User: The site mixes acidic and basic side chains with exposed hydrophobic ones, so a binder has to match charges while covering greasy surface. The target is an Amphi-Trp domain-containing protein from Halogranum, possibly just one domain of it.

Target: MSKVTTLGELDVFDHVRVLLTDDTEIEGRATAIDYVPDERLRLELRPRHSGVRYELSAEHGGSRWSPVRVRRCDTEADAVEWESLGNVGGVSVRPDTSASV

Starting antibody Fv: VH: EVQLQESGPSLVKPSQTLSLTCSVTGDSNTGSVYSWIRKFPGNKLEYMGYIEDDGDTEYHPSLKSRISITRDTSKNQYYLQLNSVTTEDTATYYCARLTNMYWGQGTSVTVSS VL: DIVLTQSPATLSVTPGDSVSLSCRASQSVFMRLHWYQQKSHESPRLLIKYANKLLSGIPSRFSGSGSGTDFTLSINSVETEDFGMYFCQQDRTELLTFGGGTKLEIK

How do they meet?

Model: Every structure and binding effect here is computed, not measured. Numbering is sequential along each chain; HC and LC mark the antibody's heavy and light chains, and unmarked residues are the target's. Both chains surround Phe13. Acidic HC CDR-H2 faces Arg29, Arg46 and Arg48, while LC reaches Asp11 and the strand from Thr31 to Val36.

User: With that as the baseline, would round 1, HC R97I with LC R32L/Y50W/R92E, bind less well?

Model: Yes, far less well, by prediction. The mutations remove salt bridges from HC Arg97 to Asp96 and LC Arg92 to Asp34, plus the groups with which LC Arg32 and LC Tyr50 hydrogen-bond to the Gly8–Asp11 stretch. No reliable pose emerges, and no single mutation can be blamed.

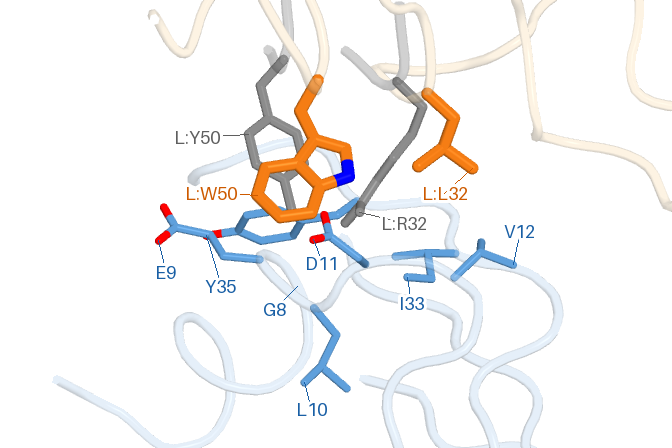
LC Y50W/R32L laid onto the earlier pose near Gly8, Leu10 and Asp11, with old side chains gray, new ones orange and target residues blue. Each close-up shows one of several predicted models, with close polar atoms joined by dashes; only those that persist from model to model count as bonds in the text.

User: Is round 2, HC D56R with LC R92L, going to bind worse?

Model: Yes, it is predicted to. In CDR-H2, HC Arg56 trades a hydrogen bond to His49 for one to the Pro47 backbone and puts positive charge beside Arg46. HC Asp54 also loses its His49 bond. In CDR-L3, leucine keeps the backbone bond to Ile33 but cannot pair with Asp34. Either charge change could hurt.

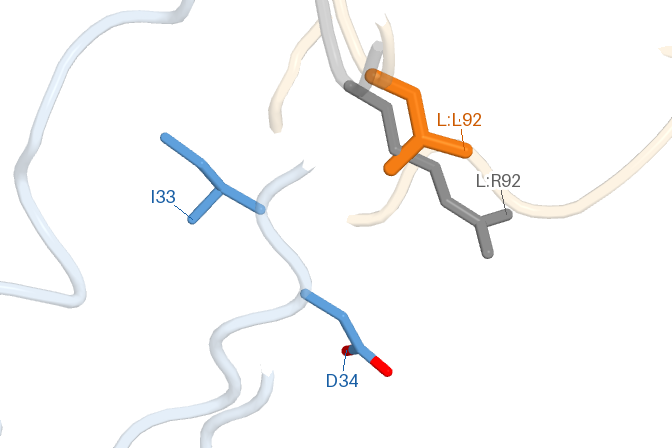
LC R92L beside Ile33 and Asp34.

User: How's binding affected by round 3, HC G31Y with LC R32F/L55E/D91H?

Model: Very negatively in the prediction, with no trustworthy pose. In CDR-L1, phenylalanine cannot replace the hydrogen bonds from LC Arg32 to the Gly8 and Leu10 backbone. The other mutations add bulk near Arg29, remove an acid near Asp11 and alter a position without steady contact; their effects are inseparable.

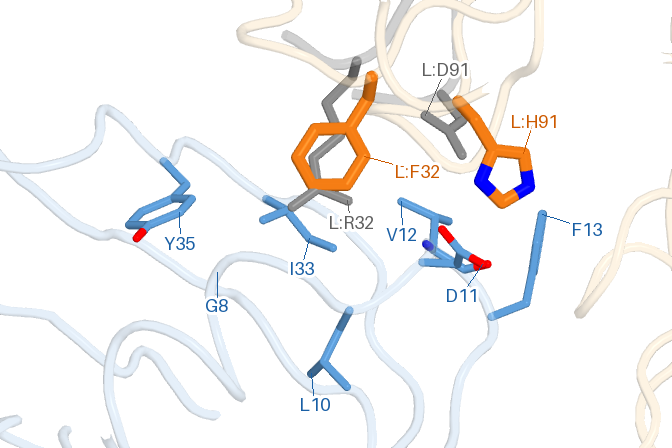
LC R32F/D91H laid onto the earlier pose near Leu10, Asp11 and Val12.

User: How does LC T93D change affinity in round 4?

Model: It probably lowers it. This CDR-L3 threonine only grazes Val12, Thr31 and Ala32, and the variant's placement is uncertain, so contacts don't explain the drop.

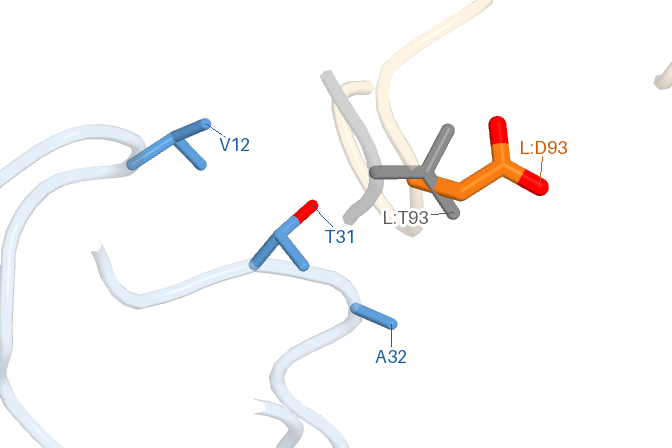
LC T93D near Val12, Thr31 and Ala32.

User: Would round 5, HC S28D, bind less well?

Model: No, about as well in the model. Serine and aspartate both just brush Thr97 from CDR-H1, so the charge seems to find no partner. The starting design remains the baseline.

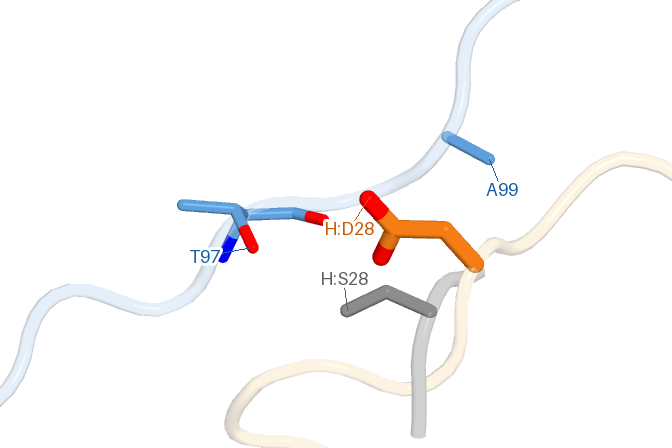
HC S28D near Thr97 and Ala99.

User: Is round 6, HC E52H, going to bind worse?

Model: Yes, much worse, the prediction says, and no dependable pose forms. In CDR-H2, HC Glu52 bridges Arg29 and Arg46. A mostly neutral ring probably suits this positive cluster poorly.

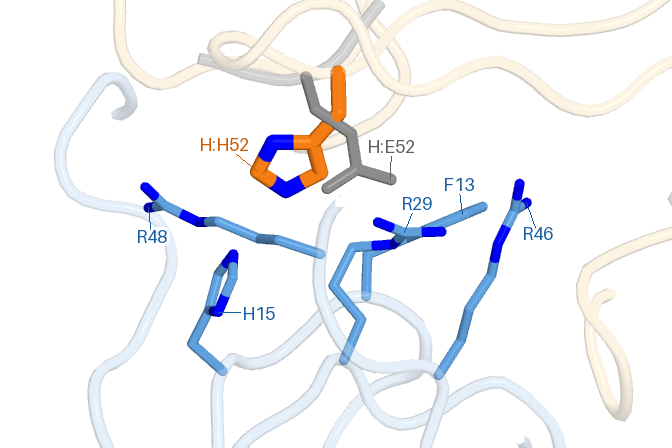
HC E52H among Phe13, Arg29, Arg46 and Arg48.

User: How's binding affected by HC V33I in round 7?

Model: Positively, by prediction. This CDR-H1 residue rests against Phe13 and Arg29 before and after, and the extra carbon plausibly fills the space better, even though HC Glu52 loses its bridge to Arg46. This becomes the baseline.

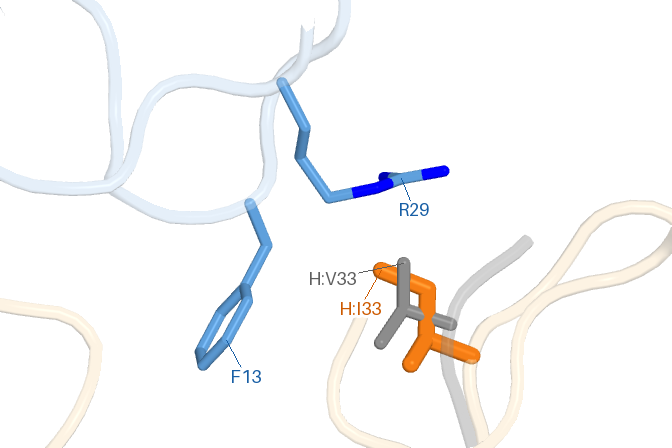
HC V33I against Phe13 and Arg29.

User: How does round 8, HC R97E/T99V with LC F30V/E94V, change affinity?

Model: It probably lowers it sharply. LC Val94 keeps its Phe13 and Thr31 contacts but forfeits the Arg46 salt bridge. LC Val30 still touches Val36, but lacks the ring's reach to Asp34 and Arg40, and LC Leu96 leaves Phe13. The two CDR-H3 mutations change few contacts. Gains elsewhere, including an HC Glu58 bridge to Arg53, apparently cannot compensate.

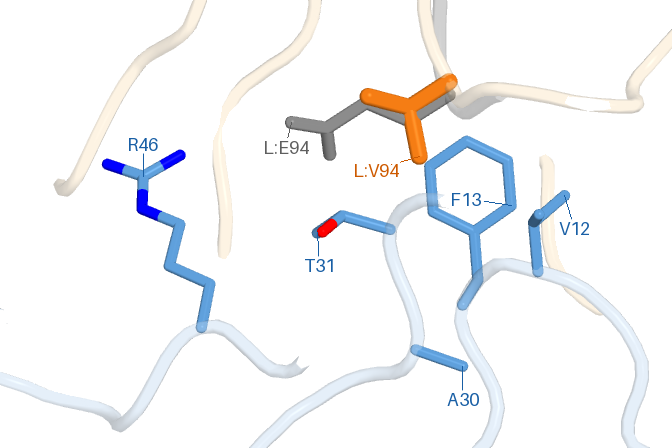
LC E94V near Phe13, Thr31 and Arg46.

User: Would round 9, HC S28V with LC R92L, bind less well?

Model: Yes, far less well as modelled, without a settled pose. HC Ser28 hardly touches the target, so losing the LC Arg92 bridge to Asp34 is the likelier cause, though it isn't isolated.

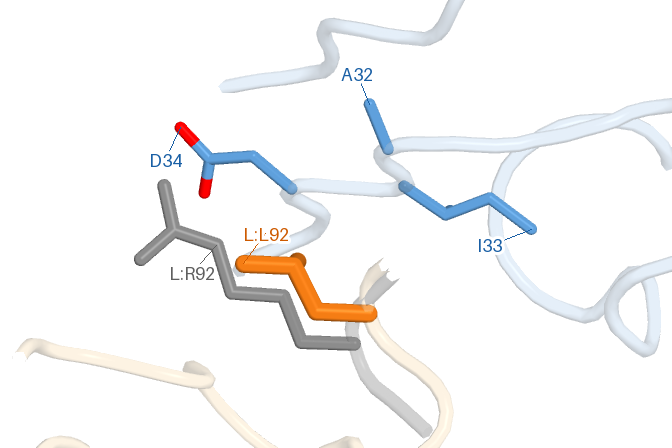
LC R92L near Ala32, Ile33 and Asp34.

User: Is round 10, HC L98N, going to bind worse?

Model: Yes, worse is the expectation. Asparagine still meets Phe13 from CDR-H3, but a polar amide is probably a poorer partner for the ring. Salt bridges from HC Glu52 to Arg48 and LC Glu94 to Arg46 also go, while HC Thr99 gains a bond to the Asp96 backbone.

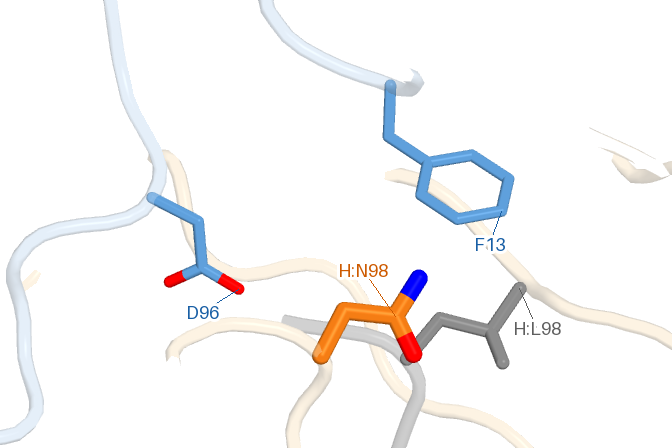
HC L98N near Phe13 and Asp96.

User: How's binding affected by LC R92H in round 11?

Model: Very negatively, according to the model, which finds no convincing pose. Histidine is shorter than arginine and mostly uncharged, so this lone mutation suggests that a long, positive side chain matters opposite Asp34.

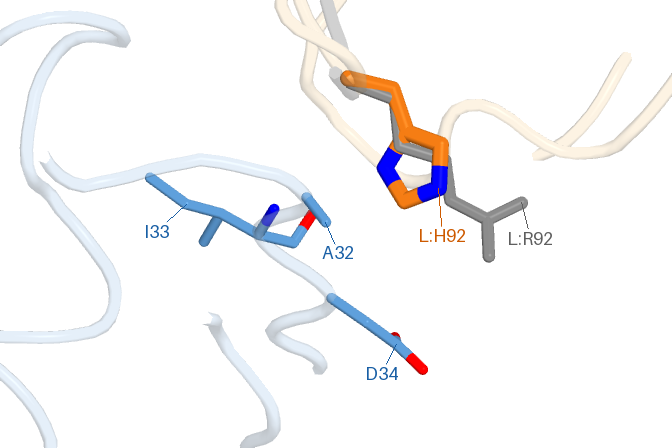
LC R92H near Ala32, Ile33 and Asp34.

User: How does round 12, HC D54T with LC D91A, change affinity?

Model: It probably raises it. HC Thr54 gives up a salt bridge to Arg48, and LC Ala91 skims Val12 as the aspartate did, so contacts don't show why. One possibility is relief of repulsion, since LC Asp91 lies near Asp11 in the starting design. Both mutations enter the baseline.

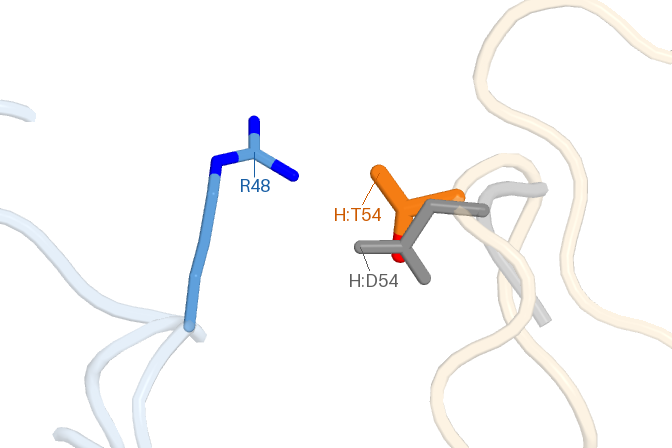
HC D54T beside Arg48.

User: Would round 13, HC S32A/N100G, bind less well?

Model: Yes, much less well, by prediction. HC Ala32 gains a faint touch on Thr97, and HC Gly100 loses the asparagine's light contact with Asp96 and Ala99. That hardly explains so large a drop; altered loop shape or flexibility might.

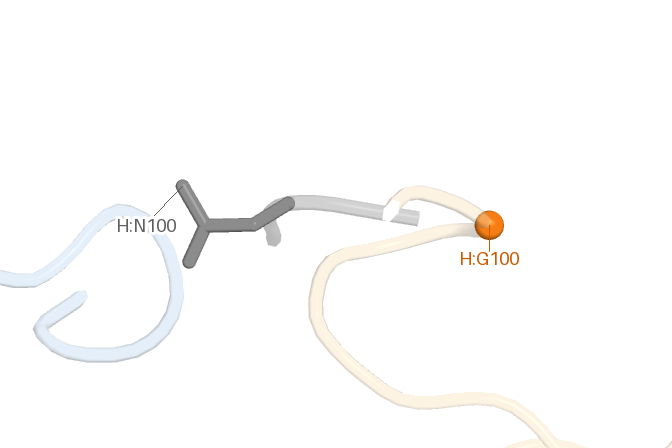
HC N100G, with the old binder laid onto the new pose and no target residue close enough to draw.

User: Is round 14, HC T54A, going to bind worse?

Model: No, about equally in the model. Both residues sit at the fringe of Arg48, so the hydroxyl seems dispensable. The baseline keeps threonine.

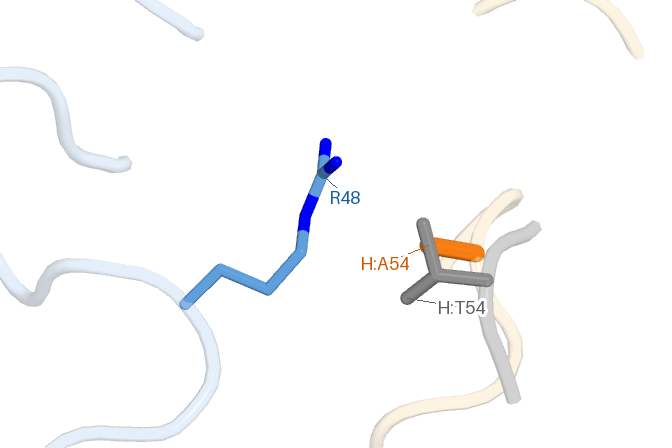
HC T54A beside Arg48.

User: How's binding affected by round 15, HC G31E/E52D with LC R92K/T93D?

Model: Positively, the prediction says. In CDR-H1, HC Glu31 forms salt bridges to Arg48 and Arg94 that glycine cannot make. The shorter HC Asp52 withdraws from Arg29, but HC Asp53 takes over that bridge. LC Lys92 keeps a positive charge and the Ile33 backbone bond, now lying against Asp34 without a salt bridge. LC Asp93 settles against Ala32; it is unfavorable alone in round 4, so context may matter. The new bridges are a plausible but unproven cause, and all four mutations join the baseline.

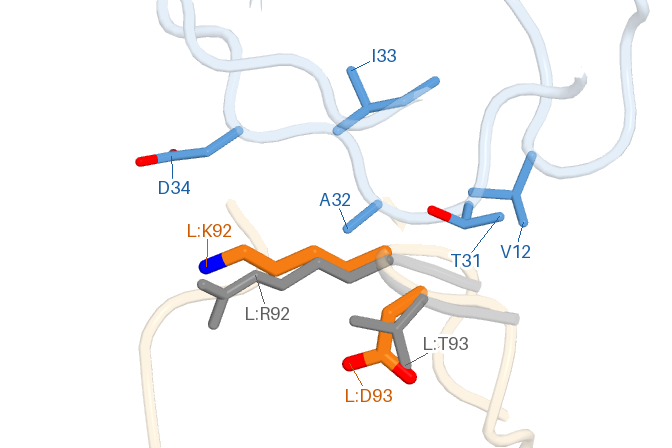
LC R92K/T93D near Ala32, Ile33 and Asp34.

User: How does HC N100H change affinity in round 16?

Model: It probably leaves it about unchanged. This CDR-H3 position swaps a hydrogen bond to Ser98 for packing against Asp96 and Ala99, while HC Asn29 gains a bond to Asp96. The exchange looks even, and asparagine stays.

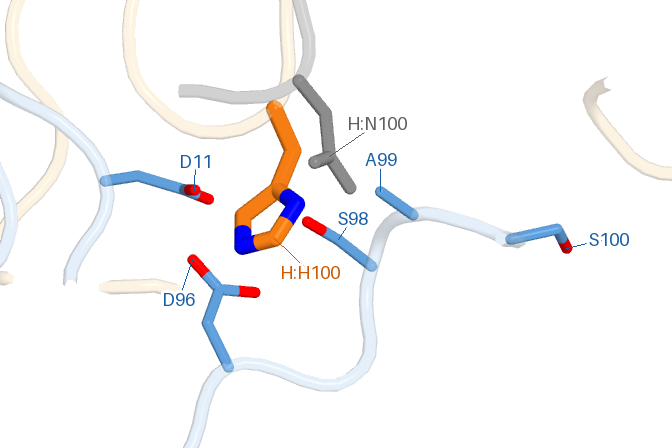
HC N100H near Asp96, Ser98 and Ala99.

User: Would round 17, LC R32G/L96F, bind less well?

Model: Yes, far less well, as computed. Glycine abandons the backbone bonds to Gly8 and Leu10 and the packing on Ile33, while LC Phe96 still contacts Phe13. A new bridge from LC Lys49 to Asp11 doesn't rescue it. The lost arginine is the likelier cause, though the larger ring could contribute.

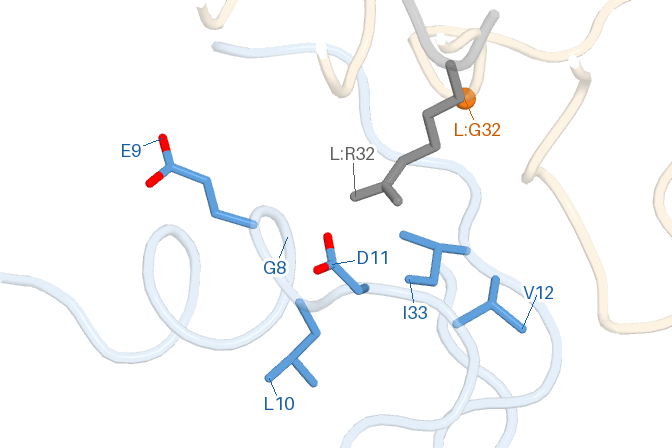
LC R32G near Gly8, Leu10 and Ile33.

User: Which design comes out best overall?

Model: The round 15 design, carrying HC G31E/V33I/E52D/D54T and LC D91A/R92K/T93D. Its modelled interface is confident, and it is predicted to bind far better than the start.

Its sequence: VH: EVQLQESGPSLVKPSQTLSLTCSVTGDSNTESIYSWIRKFPGNKLEYMGYIDDTGDTEYHPSLKSRISITRDTSKNQYYLQLNSVTTEDTATYYCARLTNMYWGQGTSVTVSS VL: DIVLTQSPATLSVTPGDSVSLSCRASQSVFMRLHWYQQKSHESPRLLIKYANKLLSGIPSRFSGSGSGTDFTLSINSVETEDFGMYFCQQAKDELLTFGGGTKLEIK

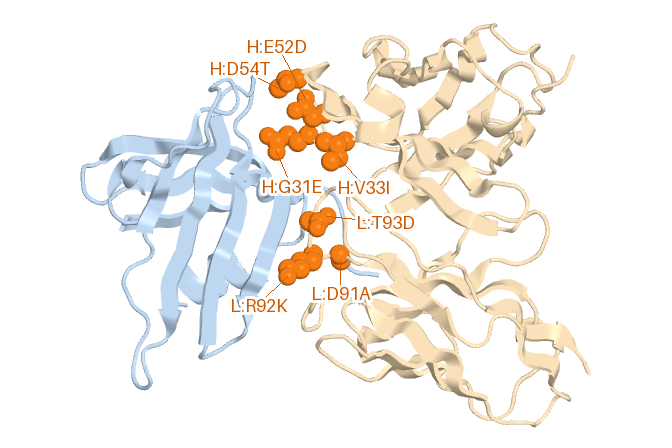
The whole final complex, with the target pale blue, the binder pale orange and side chains that differ from the start as orange spheres.

User: So what does this target want from a binder?

Model: The predictions favor nonpolar packing around Phe13, from HC Ile33 and HC Leu98, supported by HC Tyr50 and LC Leu96. They favor acids facing the arginines: HC Glu31 and HC Asp53 toward Arg29, Arg48 and Arg94, and HC Glu58 and LC Glu94 toward Arg46. On the acidic side, they favor arginine or lysine at LC 92 and keeping LC Arg32 against the Gly8 and Leu10 backbone, although that arginine is never changed alone.

They disfavor histidine at HC 52 or LC 92 and a polar amide at HC 98. On weaker evidence from combined mutations, they also argue against positive charge beside Arg46, an acid at LC 91 and glycine at HC 100.